Target, a bacterial ACT domain-containing protein: MEVERQLSLFLDNRPGVLAAVCRDLAAHRINIEAITVANLVDHALVRMVVSDAHAAVHLLEERGVLVILSDVLAIELPDRPGAMGALAERLGRADVNIDYMYGSSRGSRAGRPTVFLRVADLTRARRVLARWTPAAAPRRGRTPRARVTRRHRRAPR

Starting minibinder, 66 residues: MVIEFDPSKSTFDPENGRYVRVVRRPRSYYNPDDPSGTIVLVLEFDRSGELVGVEVYPNEEEYRRR

This is the structural model for those sequences.
């Protein structure tokens, strides 16, 4: 799990504007690894994670684009049912709200696609998820059985 | 223009729990707004630094009349 830079672009909500931005990034060899769009009335807020955030910021700044930088968590999940729900449940138990999330094919070839999360409490989320890795300690297979009490299972009278 | 949430560069509105920052957008190659003018943006951030509101004024004069 890593903290990564997210670019939020403020663009006109008109046909072709996003395509032009994407074309310019590609011409400068900047890959868009994940993207999501939230439309406002006359404008669009485009959130993306790119292969070279520094180069992207420099380019977009030269083009007069308003870029808002923020941090998101990049989390590799197993590509199977229930993985997303388990993540959300882990954060929910720790009282960490998820503002939004979006997916990526990054890591999909290895069967571990990446999701990007914007959370209200990044420090707490990082702390909670550090122990939630796929390589969790083998202690689960040796959970003590001594906690099971038989007091209420008294034999019939 | 590049903005990162910074409480010290914002005015806090306690009624909404929002940090307000006013910025002037430079000419944009992708946006065909008035290229000779300055667009005024009022950005609202929540306590976590997420952008949750934007107001757009086409020029300083409109902004002053708000």
């Amino acid at each position: 799990m890593e903290v990564e830079r997210q670019l939020s672009l403020f663009l006109d909500n008109r046909p072709g504007v996003l395509a032009a931005v994407c074309r310019d990034l590609a011409a400068h060899r900047i890959n868009i690894e994940a993207i999501t769009v939230a439309n406002l009335v006359d404008h669009a807020l485009v959130r993306m994670v790119v292969s070279d955030a520094h180069a992207a910021v420099h380019l977009l700044e030269e083009r007069g684009v308003l870029v808002i930088l923020s941090d998101v968590l990049a989390i590799e999940l197993p590509d199977r049912p229930g993985a997303m729900g388990a993540l959300a449940e882990r954060l929910g138990r720790a009282d960490v709200n998820i503002d939004y999330m979006y997916g990526s094919s990054r890591g999909s070839r290895a069967g571990r696609p990446t999701v990007f999360l914007r959370v209200a409490d990044l420090t707490r989320a990082r702390r909670v998820l550090a122990r939630w890795t796929p390589a969790a300690a083998p202690r689960r297979g040796r959970t003590p059985r001594a906690r099971v009490t038989r007091r209420h299972r008294r034999a019939p009278r | 223009m590049v903005i990162e949430f910074d409480p010290s560069k914002s005015t806090f509105d306690p009624e909404n729990g929002r940090y307000v920052r006013v910025v002037r957008r430079p000419r944009s190659y992708y946006n065909p707004d008035d290229p000779s003018g300055t667009i005024v943006l009022v950005l609202e951030f929540d306590r976590s630094g997420e952008l949750v509101g934007v107001e757009v004024y086409p020029n300083e004069e409109e902004y002053r009349r708000r």

The site centers on the target strand from L66 to L69, which pairs with the binder's first strand. Binder Y30 lies against target helix residues A20, V21, D24 and R63, while binder L41, V54 and V56 cover target F10. In a binder loop, E50 forms salt bridges with target R47 and R118, and L51 rests on target L45 and I68.

All structures and binding effects here are computed, not measured. Swaps are always in the binder, and each candidate is built on and compared with the reference, the best design so far.

The first candidate combines I3M, E4L and R27E, and predicted binding is much weaker. In the reference, I3 pairs with the target strand and leans on target L66, E4 forms a salt bridge with target R5, and R27 only grazes the surface. Leucine cannot keep that bridge, but the candidate has no reliable bound structure in which to trace the cause.

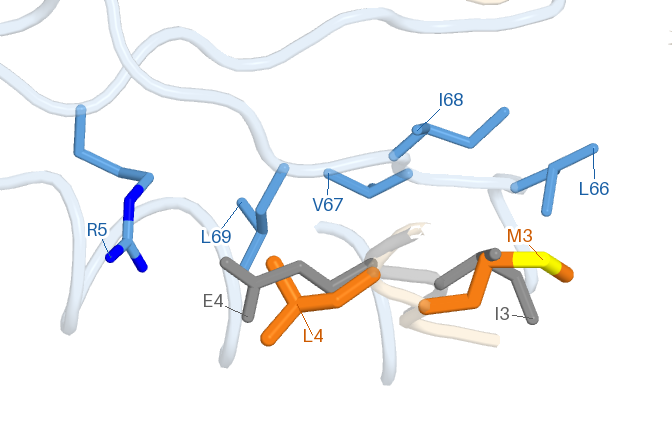
I3M and E4L beside target R5 and L66 to L69, with old side chains gray, new ones orange and target residues blue. Throughout, dashed lines are the polar contacts of just the one model drawn; the text follows the consensus of the predictions, so the two can differ.

S28D, N31S and E50K together are computed to be strongly unfavorable. S28 and N31 originally hydrogen bond to the backbone of target R63 and D12, respectively, and the altered binder cannot be placed with confidence. A lysine facing target R47 and R118 would turn attraction into repulsion, a plausible contributor.

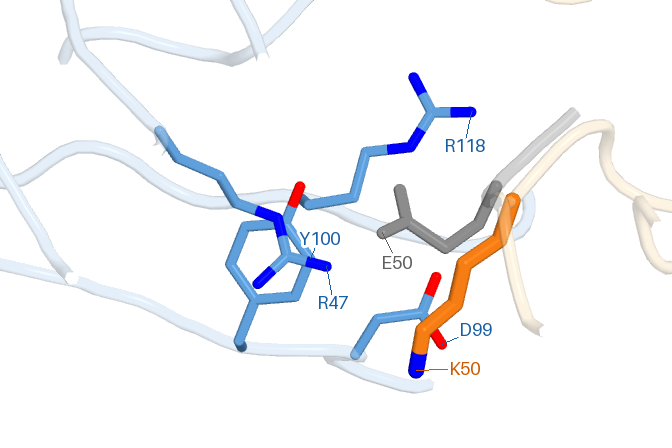
E50K laid onto the earlier design's pose, near target R47, D99, Y100 and R118.

With I3V, R25M and D34K, predicted binding is stronger. V3 keeps the strand pairing and the contact with target L66. M25 also settles against L66, where arginine hardly reached the target, and K34 gains a salt bridge with target D12. Added nonpolar contact and better charge matching may both help. All three swaps enter the reference.

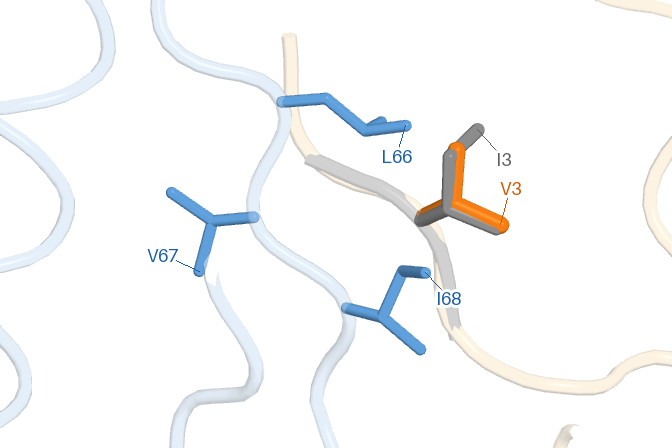
I3V alongside target L66, V67 and I68.

S28P with Y29E is computed to be unfavorable. The backbone hydrogen bond from Y29 to target R63 disappears, leaving E29 just brushing that residue, and P28 loses serine's light contacts. Proline restricts the backbone and may bend this loop away from the target.

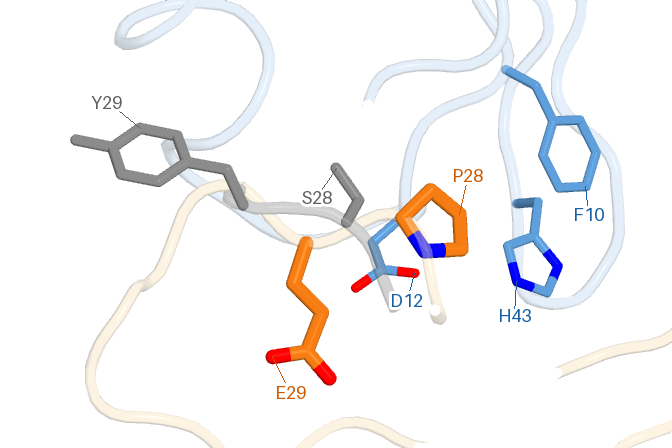
Y29E and S28P, with the old binder laid onto the new pose, and target F10, D12 and H43.

Predicted binding weakens with E4W and P26L. Tryptophan still lies against target L69 but gives up the salt bridge to target R5, while position 26 only skims target G64 before and after. The lost charge pair is the more visible explanation, though removing proline could also loosen its loop.

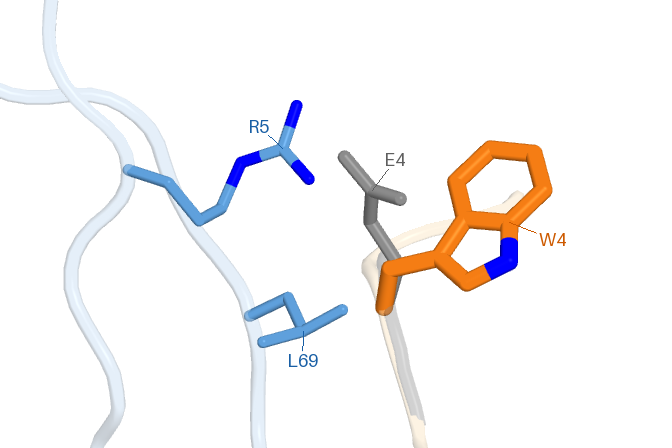
E4W next to target R5 and L69.

Pairing Y29E with F45V makes predicted binding much weaker. This time E29 retains both the backbone bond and the packing with target R63. V45 loses phenylalanine's faint contact with target I68, and binder L41 comes off target F10. F45 may support the binder's own sheet, which would make it matter more than its slight target contact suggests.

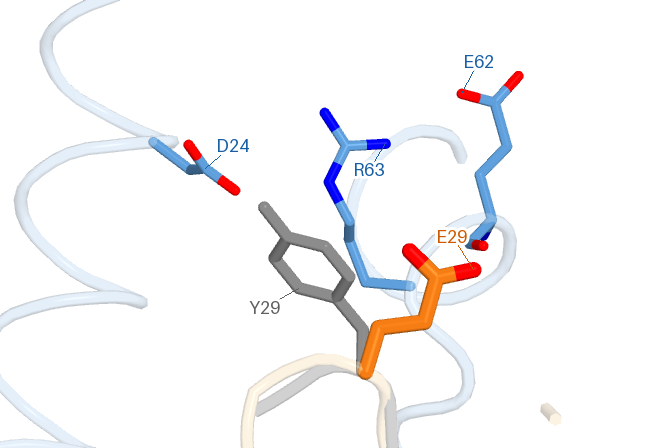
Y29E near target D24, E62 and R63.

The candidate carrying E4D and L41M is computed to be highly unfavorable. Aspartate keeps the negative charge but is one carbon shorter, and it loses the bridge to target R5 and most of the contact with target L69. M41 holds target F10 and adds target L66. Reach therefore seems important at position 4, although a cost from methionine cannot be excluded.

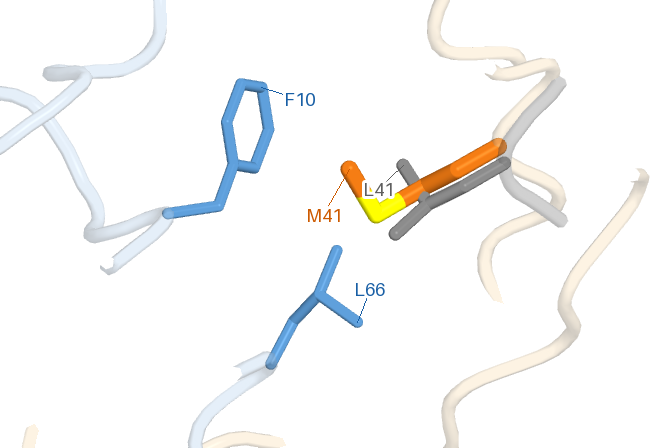
L41M with target F10 and L66.

Y30L plus E50D gives far weaker predicted binding. Y30 nestles among target A20, V21, D24, R63 and V65 and hydrogen bonds to D24. Leucine trades all of this for a backbone hydrogen bond to target R14. Since D50 keeps the bridges to target R47 and R118, losing the tyrosine's ring and hydroxyl is the likelier cause.

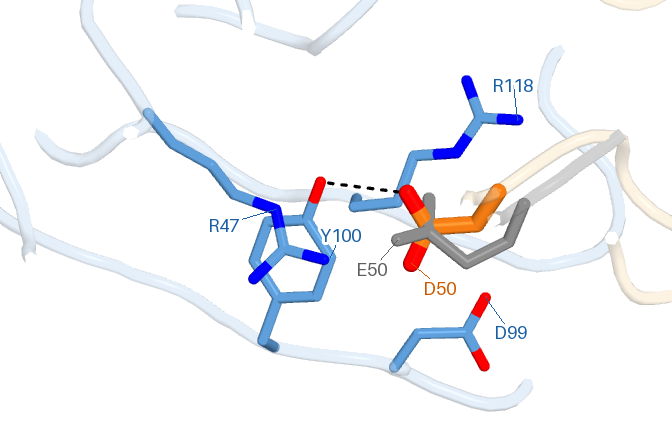
E50D among target R47, D99, Y100 and R118.

Y29S, F45L and G49D are computed to be very unfavorable as a set. In the reference, Y29 holds target R63, while F45 and G49 lightly touch target I68 and R118. No dependable complex emerges, so new contacts cannot explain the result. Replacing a loop glycine and shrinking two aromatic residues could disturb the binder's shape.

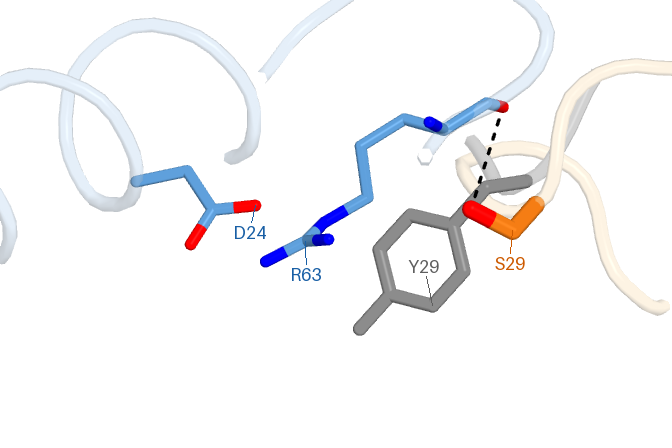
Y29S beside target D24 and R63.

Predicted binding is again much weaker with Y29E, Y30R and S48E. The old residues meet target R63, the patch around target V21, and target R118 and A120, respectively; where the new ones sit is uncertain. A flexible, charged arginine is probably a poor substitute for the tyrosine ring on that partly nonpolar patch.

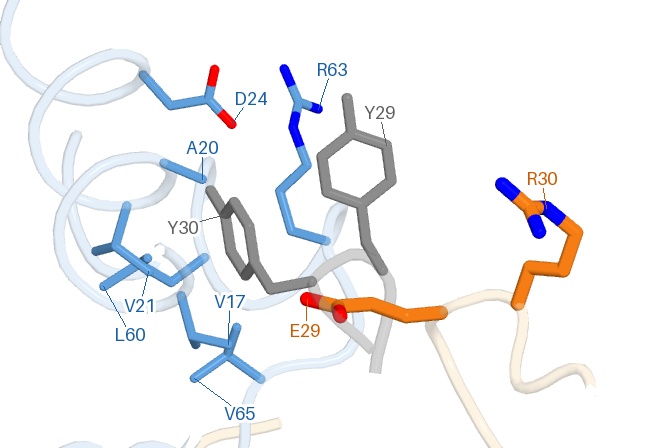
Y30R and Y29E laid onto the earlier design's pose, with target residues including A20, V21, D24, R63 and V65.

N31L, D33N and L51M yield weaker predicted binding. L31 still touches target D12 but cannot hydrogen bond through its side chain, and neutral N33 drops the salt bridge that D33 makes with target R14. M51 meets target L45 and I68 just as leucine does, so the polar losses offer the readier explanation.

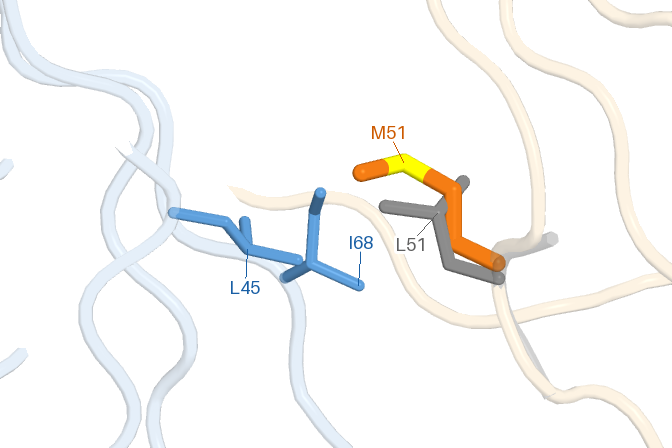
L51M against target L45 and I68.

E50A with L51F is computed to be strongly unfavorable. Alanine removes the salt bridges to target R47 and R118 and the hydrogen bond to target Y100, and binder S48 loses its backbone bond to R118 as well. F51 stays on target L45 and I68. The missing acid probably matters most, though the bulkier ring may contribute.

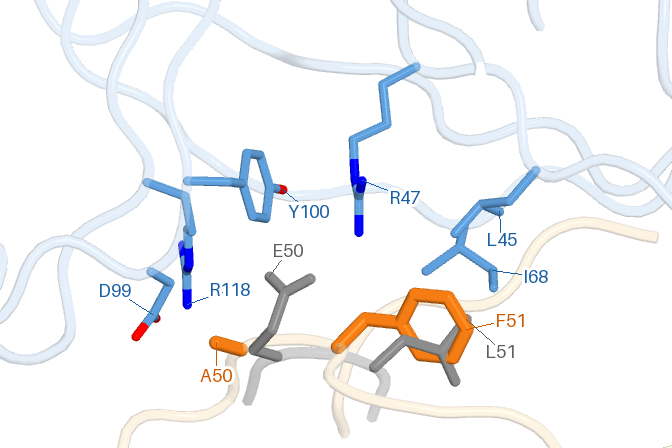
E50A and L51F with target L45, R47, I68, D99, Y100 and R118.

The combination of G17E, L41V and V56S is computed to be favorable. S56 stays against target F10 and replaces valine's packing on target H43 with a hydrogen bond, a good match for a polar imidazole ring. Position 41 moves from target F10 to target L66, and position 17 remains off the interface. Elsewhere, binder F45 closes onto target I68 and S28 onto target V65, while E50 loses its hydrogen bond to target Y100. The smaller side chains may let the sheet seat better, but no swap can be credited alone. This candidate becomes the reference.

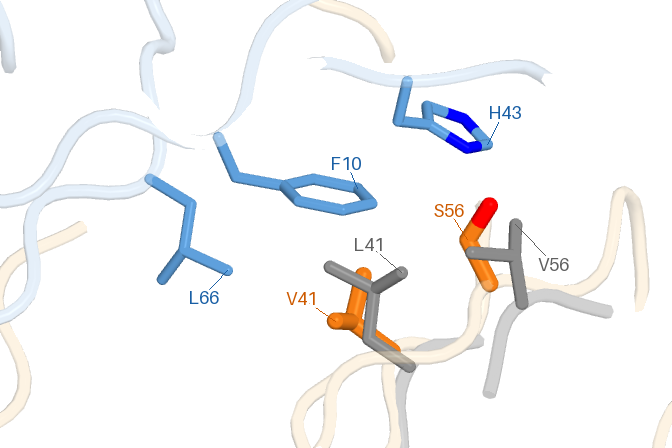
V56S and L41V near target F10, H43 and L66.

With V3T, E4L and P32D, predicted binding is far weaker. T3 preserves the strand pairing, and L4 keeps target L69 but loses the bridge to target R5. D32 gains a backbone hydrogen bond to target D12, yet binder N31 loses its own bond to D12 and D33 its bridge to target R14. Polar losses in separate regions may add up.

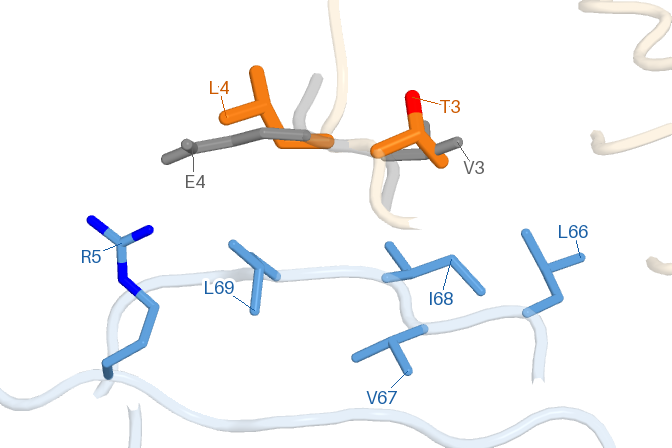
V3T and E4L along target R5 and L66 to L69.

E4D, F45V and S48Y are computed to be highly unfavorable. Aspartate again fails to bridge to target R5, and V45 falls out of contact with target I68. Y48 keeps serine's contacts and also reaches target D121, which suggests that the cost lies with the two shortened side chains.

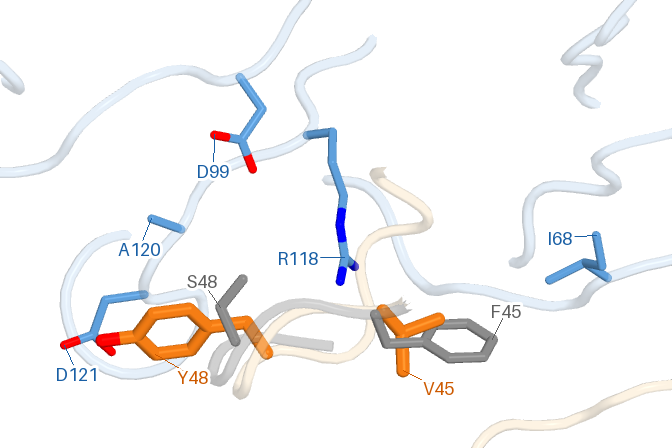
S48Y and F45V with target I68, D99, R118, A120 and D121.

Introducing three arginines, V2R, M25R and S28R, weakens predicted binding. R2 adds a salt bridge with target E61, and R25 maintains contact with target L66. However, R28 leaves target G64 and V65, and neighboring Y29 abandons target R63 for target L11 and D12. That loop rearrangement may outweigh the new charge pair.

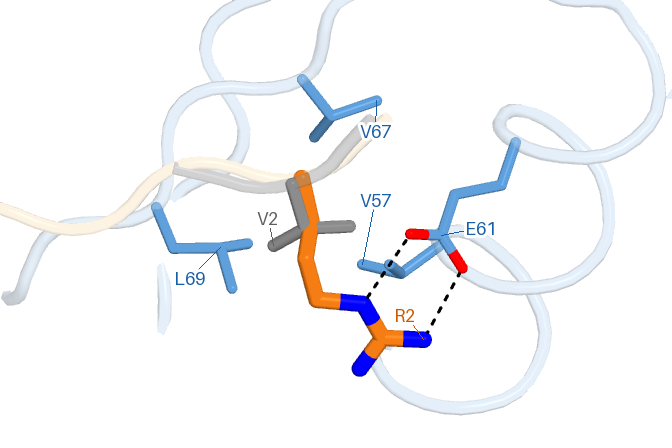
V2R among target V57, E61, V67 and L69.

E4R with V41L is computed to be unfavorable. R4 puts a positive charge beside target R5, where glutamate made a salt bridge. Restored L41 shifts from target L66 back to target F10, and binder F45 and S28 lose their packing on target I68 and V65. Either repulsion or altered seating could be responsible.

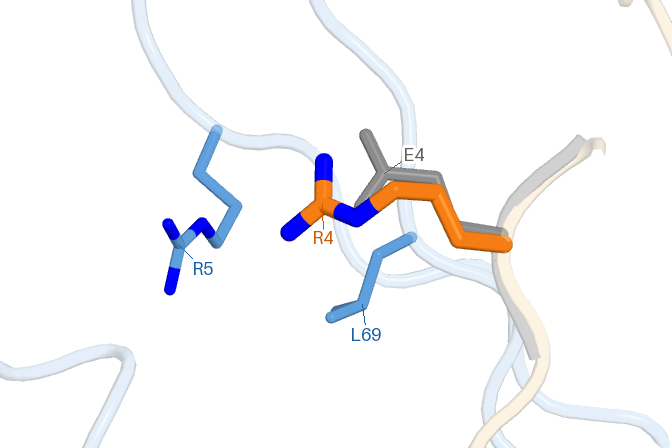
E4R beside target R5 and L69.

M1R together with Y29E gives stronger predicted binding. R1 keeps the backbone bonds to target V65 and V67 and the packing on target L66, and E29 holds target R63 as tyrosine does. Binder L43 gains contact with target I68. The new charges might complement target E61 and R63, but neither forms a salt bridge, so the contacts explain little of the gain. Both swaps are kept, which suggests that the earlier candidates containing Y29E may have suffered from their other swaps.

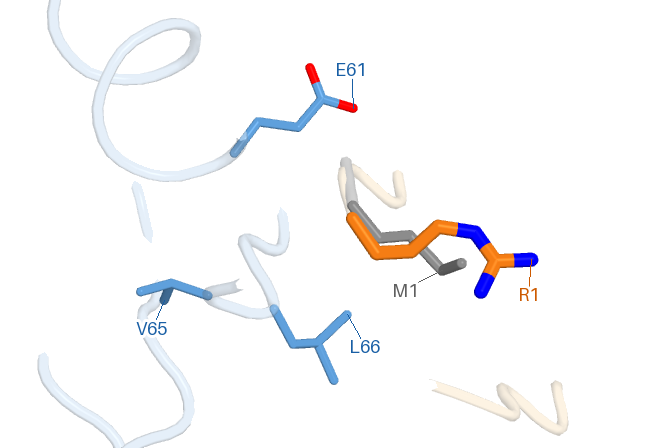
M1R near target E61, V65 and L66.

This last candidate is the best overall. It carries M1R, I3V, G17E, R25M, Y29E, D34K, L41V and V56S, with a confidently modelled interface and much stronger predicted binding than the start.

Final minibinder: RVVEFDPSKSTFDPENERYVRVVRMPRSEYNPDKPSGTIVVVLEFDRSGELVGVESYPNEEEYRRR

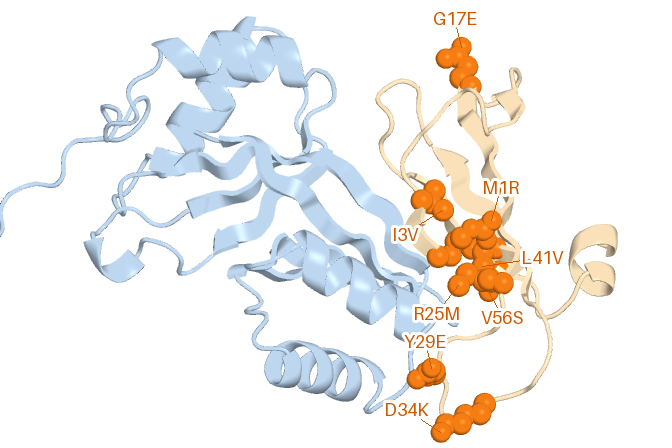
The whole final complex, with the target pale blue, the binder pale orange and side chains that differ from the start as orange spheres.

Against this target, the predictions favor a binder whose residues 1 to 3 pair through their backbone with target V65, V67 and L69, with some freedom in side chain. They favor glutamate at 4 to reach target R5, tyrosine at 30 to cover the helical patch and bond to target D24, and an acid at 50 facing target R47 and R118. Polar N31 and D33 suit target D12 and R14, whereas the K34 salt bridge is absent from the final interface.

Around target L66 and I68, the predictions favor nonpolar residues: M25, V41, L43, F45 and L51. Binder V41 and V54 cover target F10, and a small hydrogen-bonding side chain at 56 suits target H43. They argue against shortening, neutralizing or reversing the acid at 4, removing the acid at 50, replacing the rings at 30 or 45, and pulling the loop at 28 and 29 away from target R63. Because every candidate changes several residues, each single-position preference remains an inference.